A proline on one of the target's strands sits at the centre of this binding site, with several nanobody side chains gathered around its ring. The target is a ChsH2 rubredoxin-like zinc ribbon domain-containing protein from Sphingomonadaceae, and the sequence shown may be just one domain of it. Every structure and every effect on binding here is computed, not measured.

The target: MTGGDALLQRCRTCGTALYPRREICSRCLSGDLADLDVAGIPATMIALTTLHITHEPSLRPLLPLRIGTAVLADGLKLIAYAAPAVATGDAVLLSVVADPDGMPVMIAAGRPIAATGLADALNEGEEG

The starting nanobody: EVQLVESGGGLVQAGGSLRLSCVASGILVRNSVLAWYRQPPGNERDWVATIYGDMILYADSVKGRFTVSRDNAKNTLYLQMNSLEPEDTATYYCWDFWNQIWGQGTLVTVSS

In silico complex, binder last:
Amino acid sequence: MTGGDALLQRCRTCGTALYPRREICSRCLSGDLADLDVAGIPATMIALTTLHITHEPSLRPLLPLRIGTAVLADGLKLIAYAAPAVATGDAVLLSVVADPDGMPVMIAAGRPIAATGLADALNEGEEG
Amino acid sequence: EVQLVESGGGLVQAGGSLRLSCVASGILVRNSVLAWYRQPPGNERDWVATIYGDMILYADSVKGRFTVSRDNAKNTLYLQMNSLEPEDTATYYCWDFWNQIWGQGTLVTVSS
Repeated sequence: MTGGDALLQRCRTCGTALYPRREICSRCLSGDLADLDVAGIPATMIALTTLHITHEPSLRPLLPLRIGTAVLADGLKLIAYAAPAVATGDAVLLSVVADPDGMPVMIAAGRPIAATGLADALNEGEEG
Repeated sequence: EVQLVESGGGLVQAGGSLRLSCVASGILVRNSVLAWYRQPPGNERDWVATIYGDMILYADSVKGRFTVSRDNAKNTLYLQMNSLEPEDTATYYCWDFWNQIWGQGTLVTVSS
């Protein structure tokens, strides 16, 4: 994941979601790609794990962090942090937020996340 | 040009039902990530439901009472609202995730 780039792209020709970032649509070969501000795209959480340690100092105050793999309806797999209520097998909504270093990351929750940062997003996703 | 036009709003008594429509042009609803949001008077816009492919997710406050569906031939997204309550009073918007486009909204008023 490169800094400053959107996590997801959309092909404006065929409408498919693309990940990781590309120059050309993998489905239709169009170069007409748009960056996505991901706020509330449906996915299924297919795997989750809990991080109790990290080598990233900026993430340490947020431990333990739940992170896993989500799959979109078209089969695209993405890595996302998970809000506290999310369990493996759940239907979730993925949103893009900034981690403490300002890097774009995904968060999975039962609702679209309006917060812009990961710490706030984890708190927003706790609301029931 | 992508456009979303909501309709079907109106005044309804508590306990009643109403079906909203969102007619799309410039996109195909079958290929889109589409959502319903609502904005109660004087409040922020709240998420109601999202549909993508066969996946549909609902806000907890509407689960069991609201149903999203679409008619691909008419390129239309629907929101069936049952067991309406006064707190459901809001302007309802459809939203296209891919193009980041809102409709103009349709007002639903639920009287007690």

Residues are numbered sequentially along each chain, without an antibody numbering scheme. At the start, the proline, Pro42, meets the nanobody's CDR2, while CDR3 lies along the target's Leu36 to Ile41 and reaches Arg10. Each design makes one change to the nanobody and is compared with the template, the best design so far.

## Design 1: position 97

Should we expect glutamine in place of Phe97 to boost binding?

Result: Yes, a boost is predicted. In CDR3, Phe97 rests against the target's Leu36, Val38, Ala39 and Ile41. Glutamine lies along Val38 to Gly40 and hydrogen-bonds to the backbone of Ala39 and Gly40. This stretch of exposed backbone may simply be a poor home for a bulky ring. Gln97 enters the template.

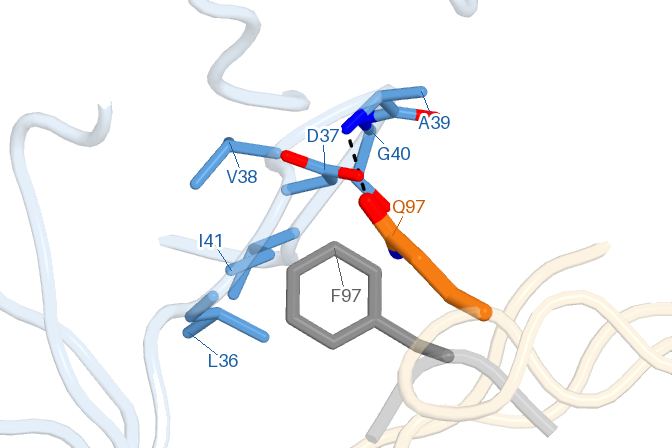
Glutamine (orange) in place of Phe97 (gray), with the target's Leu36 to Ile41 in blue. Only one of the repeated predictions is pictured each time, with dashes for its possible hydrogen bonds; the text goes by what most predictions agree on, which may be fewer bonds.

## Design 2: position 57

What does phenylalanine in place of Leu57 do to binding?

Result: It impairs predicted binding. Either side chain at this CDR2 position touches the target's Pro42, Ala91, Val92 and Leu93, so the ring finds no new partner. Meanwhile, the nanobody's Tyr52 loses its contact with the target's Ile41 and its hydrogen bond to Asp74. The extra bulk probably nudges CDR2 out of position.

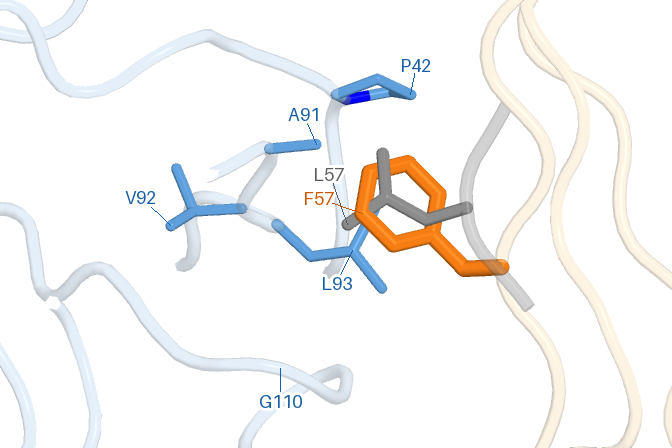
Phenylalanine in place of Leu57, beside the target's Pro42 and Ala91 to Leu93.

## Design 3: position 52

Consider phenylalanine in place of Tyr52. Does it raise, lower or preserve binding?

Result: It lowers binding in the model. In CDR2, Tyr52 sits against the target's Ile41, Pro42 and Ala73 and hydrogen-bonds to Asp74. Phenylalanine keeps the packing and adds Leu72, but it has no hydroxyl and the bond disappears. That polar tip appears to matter.

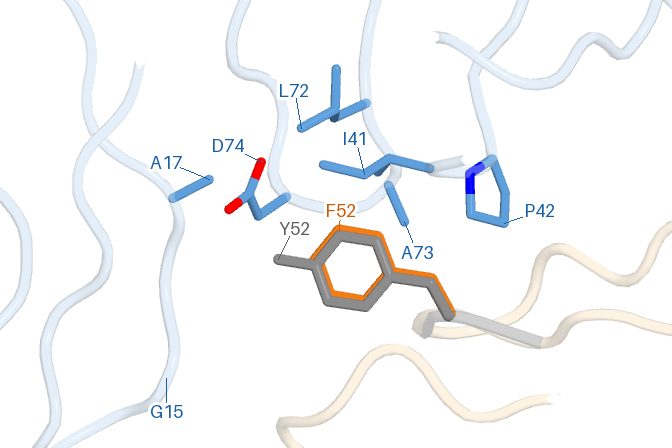
Phenylalanine in place of Tyr52, near the target's Ile41, Pro42 and Leu72 to Asp74.

## Design 4: position 33

Does tryptophan in place of Val33 disrupt association with the target?

Result: Yes, severe disruption is predicted. Val33, in CDR1, touches only the target's Ile41. Tryptophan spreads across Leu36 and Val38 to Pro42 and bonds to the backbone of Gly40, while the nanobody's Gln97 loses its own bond there. The indole likely crowds into space that CDR3 uses, so more contact need not mean a better fit.

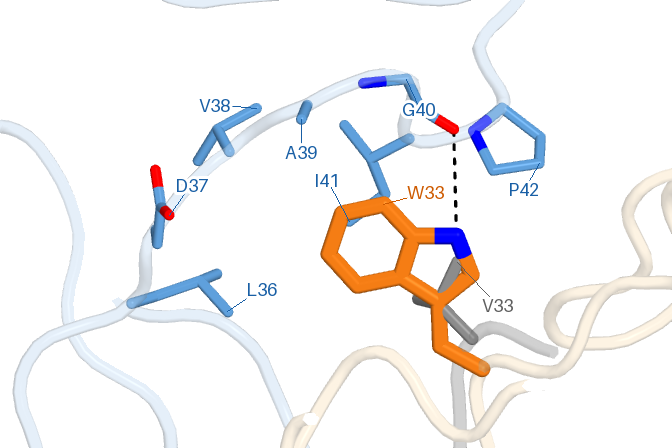
Tryptophan in place of Val33, along the target's Leu36 to Pro42.

## Design 5: position 97

Should we expect valine in place of Gln97 to boost binding?

Result: No, expect essentially no change. Valine only grazes the target's Val38 to Gly40 and gives up glutamine's backbone hydrogen bonds, at no apparent cost. This suggests that the earlier gain owes more to removing phenylalanine than to forming those bonds. The template keeps Gln97.

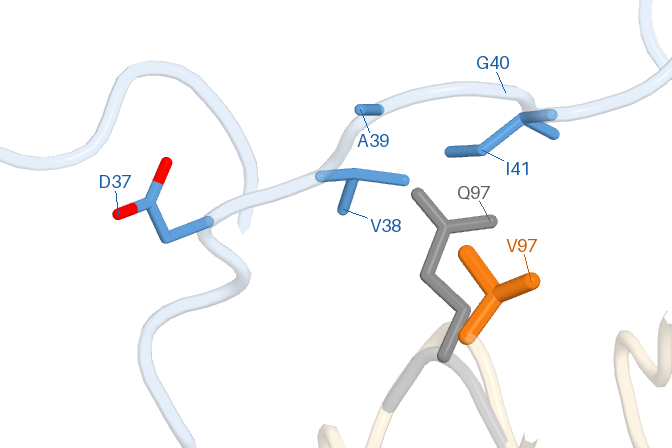
Valine in place of Gln97, beside the target's Asp37 to Ile41.

## Design 6: position 31

What does arginine in place of Asn31 do to binding?

Result: It is predicted to weaken binding. In the template, this CDR1 asparagine nestles against the target's Cys14 and Gly15. Arginine leaves that spot and brings its positive charge close to the target's Arg27. Both the lost fit and the repulsion may contribute.

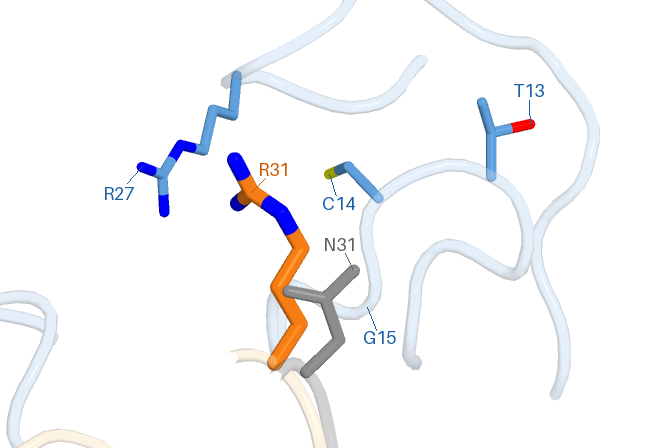
Arginine in place of Asn31, with the target's Thr13 to Gly15 and Arg27.

## Design 7: position 54

Consider tryptophan in place of Asp54. Does it raise, lower or preserve binding?

Result: It lowers predicted binding sharply. Asp54, in CDR2, hardly reaches the target's Ala73. Tryptophan settles against that alanine, and the nanobody's Gln97 loses its bond to the target's Gly40. These small shifts do not explain so large a drop.

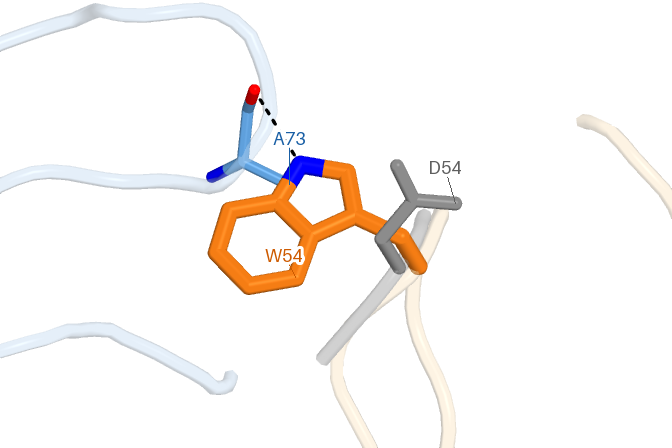
Tryptophan in place of Asp54, next to the target's Ala73.

## Design 8: position 54

Does tyrosine in place of Asp54 disrupt association?

Result: Yes, the model's association suffers, though less than with tryptophan. Tyrosine makes the same contact with the target's Ala73, and Gln97 loses the same bond. A lone alanine offers a ring little to bury itself against, and aspartate's charge or its effect on the loop's shape may be worth more.

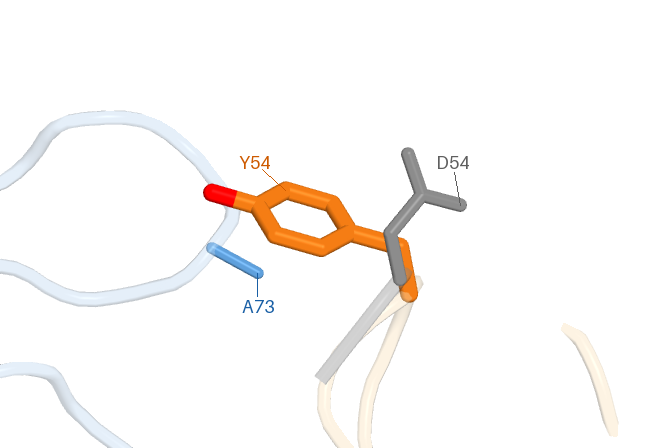
Tyrosine in place of Asp54, next to the target's Ala73.

## Design 9: position 31

Should we expect histidine in place of Asn31 to boost binding?

Result: No, expect a decline. Histidine keeps asparagine's contacts with the target's Cys14 and Gly15, while the nanobody's Gln97 trades a backbone bond at Gly40 for one at Asp37. The contacts give no clear cause. With arginine also doing worse, position 31 seems to prefer a compact side chain.

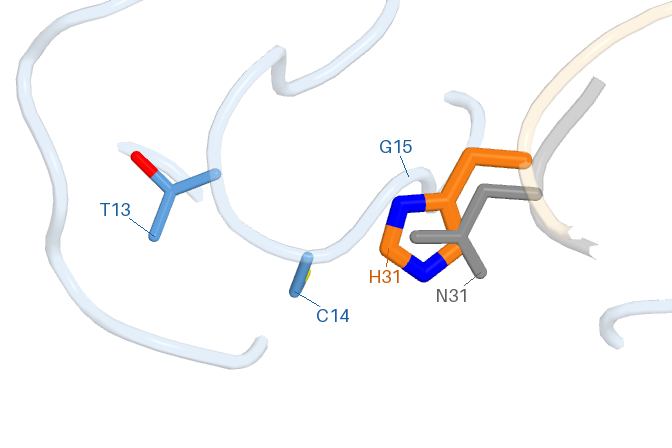
Histidine in place of Asn31, beside the target's Thr13 to Gly15.

## Design 10: position 99

What does glutamate in place of Asn99 do to binding?

Result: It enhances predicted binding. Asn99, in CDR3, hydrogen-bonds to the target's Arg10. Glutamate is longer and negatively charged, and it forms salt bridges with both Arg10 and Arg12. Matching this positive patch is the likely source of the gain. The template now carries Gln97 and Glu99.

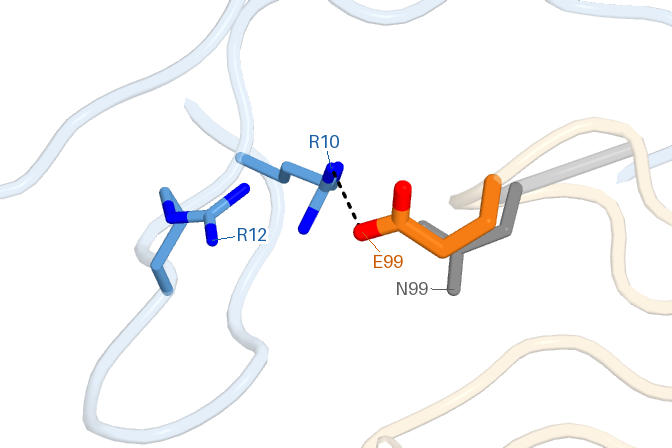
Glutamate in place of Asn99, with the target's Arg10 and Arg12.

## Design 11: position 33

Consider tryptophan in place of Val33 on this template. Does it raise, lower or preserve binding?

Result: It lowers computed binding by a wide margin. Where valine meets only the target's Ile41, the indole again stretches from Leu36 to Pro42 and bonds to Gly40. This time the nanobody's Asn31 comes away from Cys14 and Gly15, and Gln97 loses its bond to Ala39. Tryptophan seems to make room at its neighbours' expense.

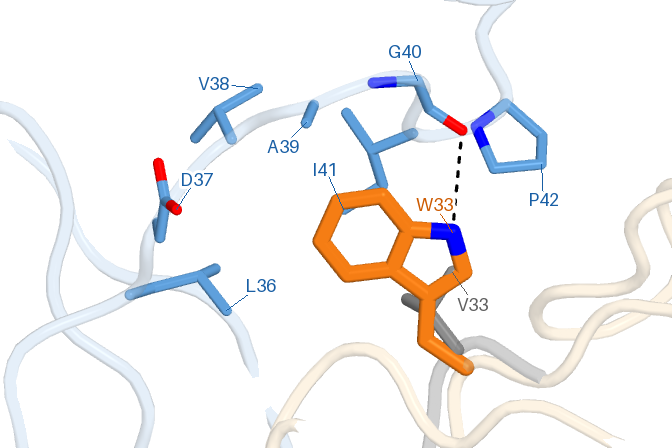
Tryptophan in place of Val33, along the target's Leu36 to Pro42.

## Design 12: position 57

Does phenylalanine in place of Leu57 disrupt association now that Glu99 is present?

Result: Yes, disruption is still predicted. The ring covers the same target patch as leucine, Pro42 and Ala91 to Leu93. The nanobody's Tyr52 again slips off Ile41, and Asn31 leaves Cys14 and Gly15. An oversized side chain here plausibly alters how the whole nanobody sits.

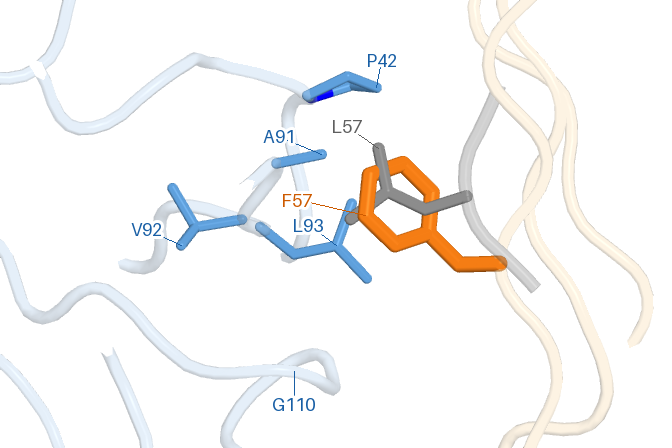
Phenylalanine in place of Leu57, beside the target's Pro42 and Ala91 to Leu93.

## Design 13: position 52

Should we expect phenylalanine in place of Tyr52 to boost binding on this template?

Result: No, a decline is predicted. Phenylalanine holds on to the target's Ile41, Pro42 and Ala73, but loses tyrosine's contact with Leu72 and Asp74, hydrogen bond included. That bond goes missing on both templates, which strengthens the case for the hydroxyl.

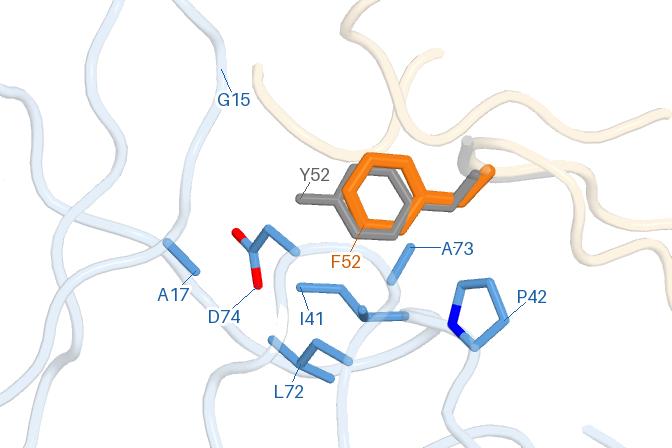
Phenylalanine in place of Tyr52, near the target's Ile41, Pro42 and Leu72 to Asp74.

## Design 14: position 98

What does tyrosine in place of Trp98 do to binding?

Result: It impairs binding in the model. Trp98, in CDR3, spans the target's Arg10, Leu36 and Ile41. Tyrosine keeps Arg10 and Leu36 but falls short of Ile41. The broader indole probably covers this mix of arginine and aliphatic side chains more fully.

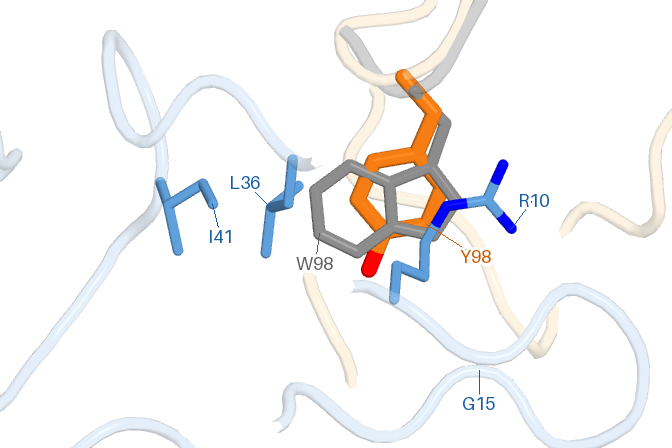
Tyrosine in place of Trp98, with the target's Arg10, Leu36 and Ile41.

## Design 15: position 57

Consider valine in place of Leu57. Does it raise, lower or preserve binding?

Result: It raises predicted binding. Valine keeps leucine's contacts with the target's Pro42 and Ala91 to Leu93. Elsewhere, the nanobody's Tyr52 gains a hydrogen bond to the backbone of Ala17 and Met55 reaches Leu72, although Trp98 lets go of Ile41. The shorter side chain may let CDR2 settle more closely. Val57 joins Gln97 and Glu99 in the template.

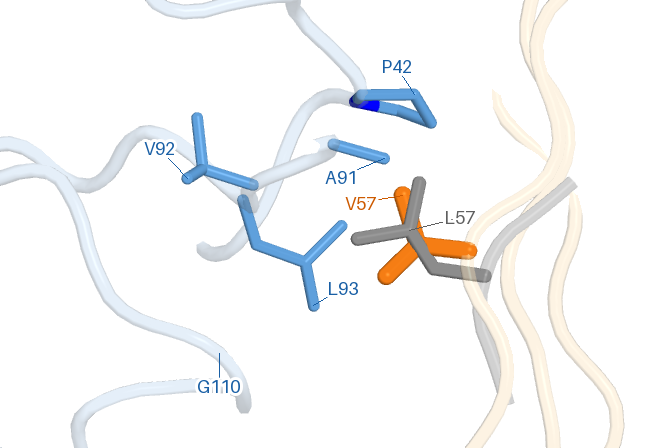
Valine in place of Leu57, beside the target's Pro42 and Ala91 to Leu93.

## Design 16: position 51

Does valine in place of Ile51 disrupt association?

Result: No, predicted association is about the same. Both side chains at this CDR2 position merely brush the target's Pro42, so trimming one carbon changes little at the interface. The template keeps Ile51.

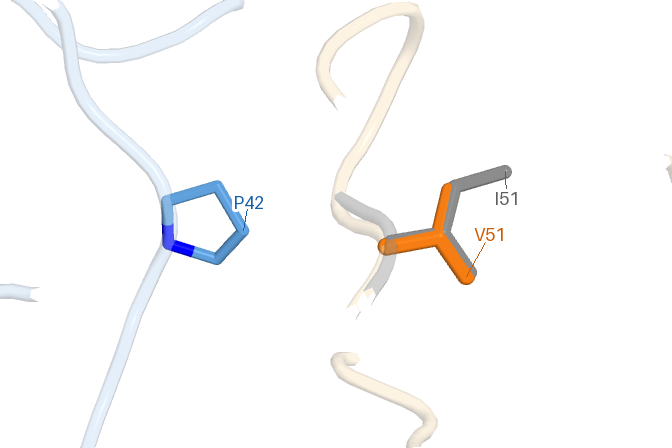
Valine in place of Ile51, near the target's Pro42.

## Design 17: position 52

Should we expect glutamate in place of Tyr52 to boost binding?

Result: No, expect binding to fall. Tyr52 now lies against the target's Ile41, Pro42 and Leu72 to Asp74, with hydrogen bonds to Asp74 and the backbone of Gly15 and Ala17. Glutamate retains only Pro42. It lacks the ring's flat surface, and a negative charge is probably unwelcome near Asp74.

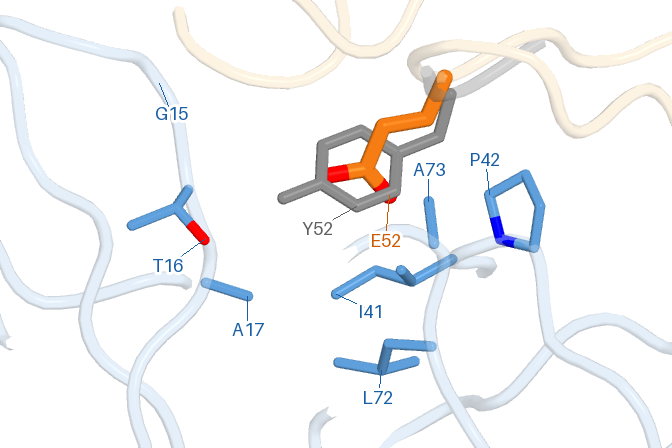
Glutamate in place of Tyr52, among the target's Gly15 to Ala17, Ile41, Pro42, Leu72 and Ala73.

## Design 18: position 57

What does alanine in place of Val57 do to binding?

Result: It reduces predicted binding. Alanine touches the target's Leu93 but no longer reaches Pro42, Ala91 or Val92, and the nanobody's Tyr52 loses packing against Leu72 and Asp74. A methyl group appears too small to fill the space that valine occupies. Val57 stays.

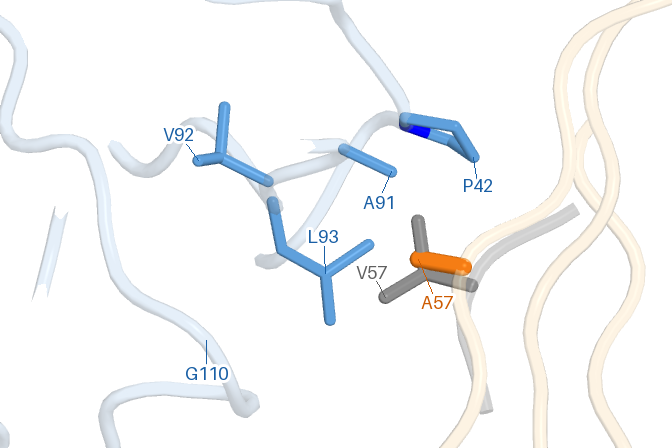
Alanine in place of Val57, beside the target's Pro42 and Ala91 to Leu93.

## The final design

The best overall is design 15, with glutamine in place of Phe97, glutamate in place of Asn99 and valine in place of Leu57. It is predicted to bind far better than the starting nanobody, and its interface is modelled with confidence.

Its sequence: EVQLVESGGGLVQAGGSLRLSCVASGILVRNSVLAWYRQPPGNERDWVATIYGDMIVYADSVKGRFTVSRDNAKNTLYLQMNSLEPEDTATYYCWDQWEQIWGQGTLVTVSS

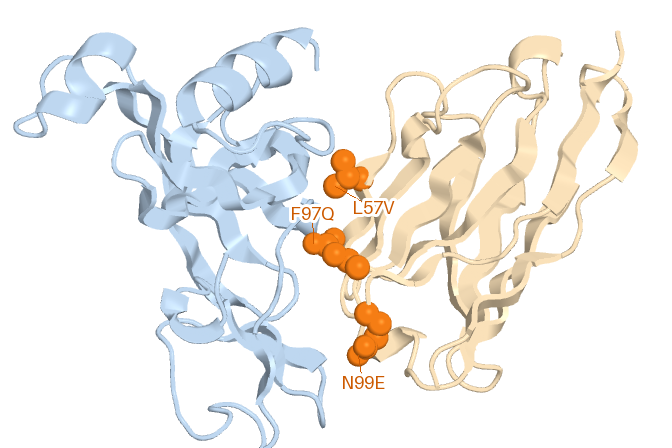
The final complex, with the target in pale blue, the nanobody in pale orange and the changed side chains as orange spheres.

## What this target wants

The predictions favor a close hydrophobic fit around the target's Pro42 and Leu93, supplied by the nanobody's Thr50, Tyr52, Met55 and Val57, with the framework's Trp47 alongside. Position 52 does best with tyrosine, which offers both a ring for packing and a hydroxyl for hydrogen bonding. Position 57 has a narrow size window, with valine ahead of leucine, phenylalanine apparently too large and alanine too small.

Near the target's Arg10, they favor a broad tryptophan at 98 and a negative charge at 99. The final model keeps Glu99's salt bridge to Arg10, though not the one to Arg12. At 97, glutamine and valine serve about equally, and position 51 accepts isoleucine or valine.

The main thing to avoid is excess bulk: tryptophan at 33, tryptophan or tyrosine at 54, phenylalanine at 57 or 97, and arginine or histidine at 31. In these models, a larger side chain often touches more of the target and still makes a poorer design.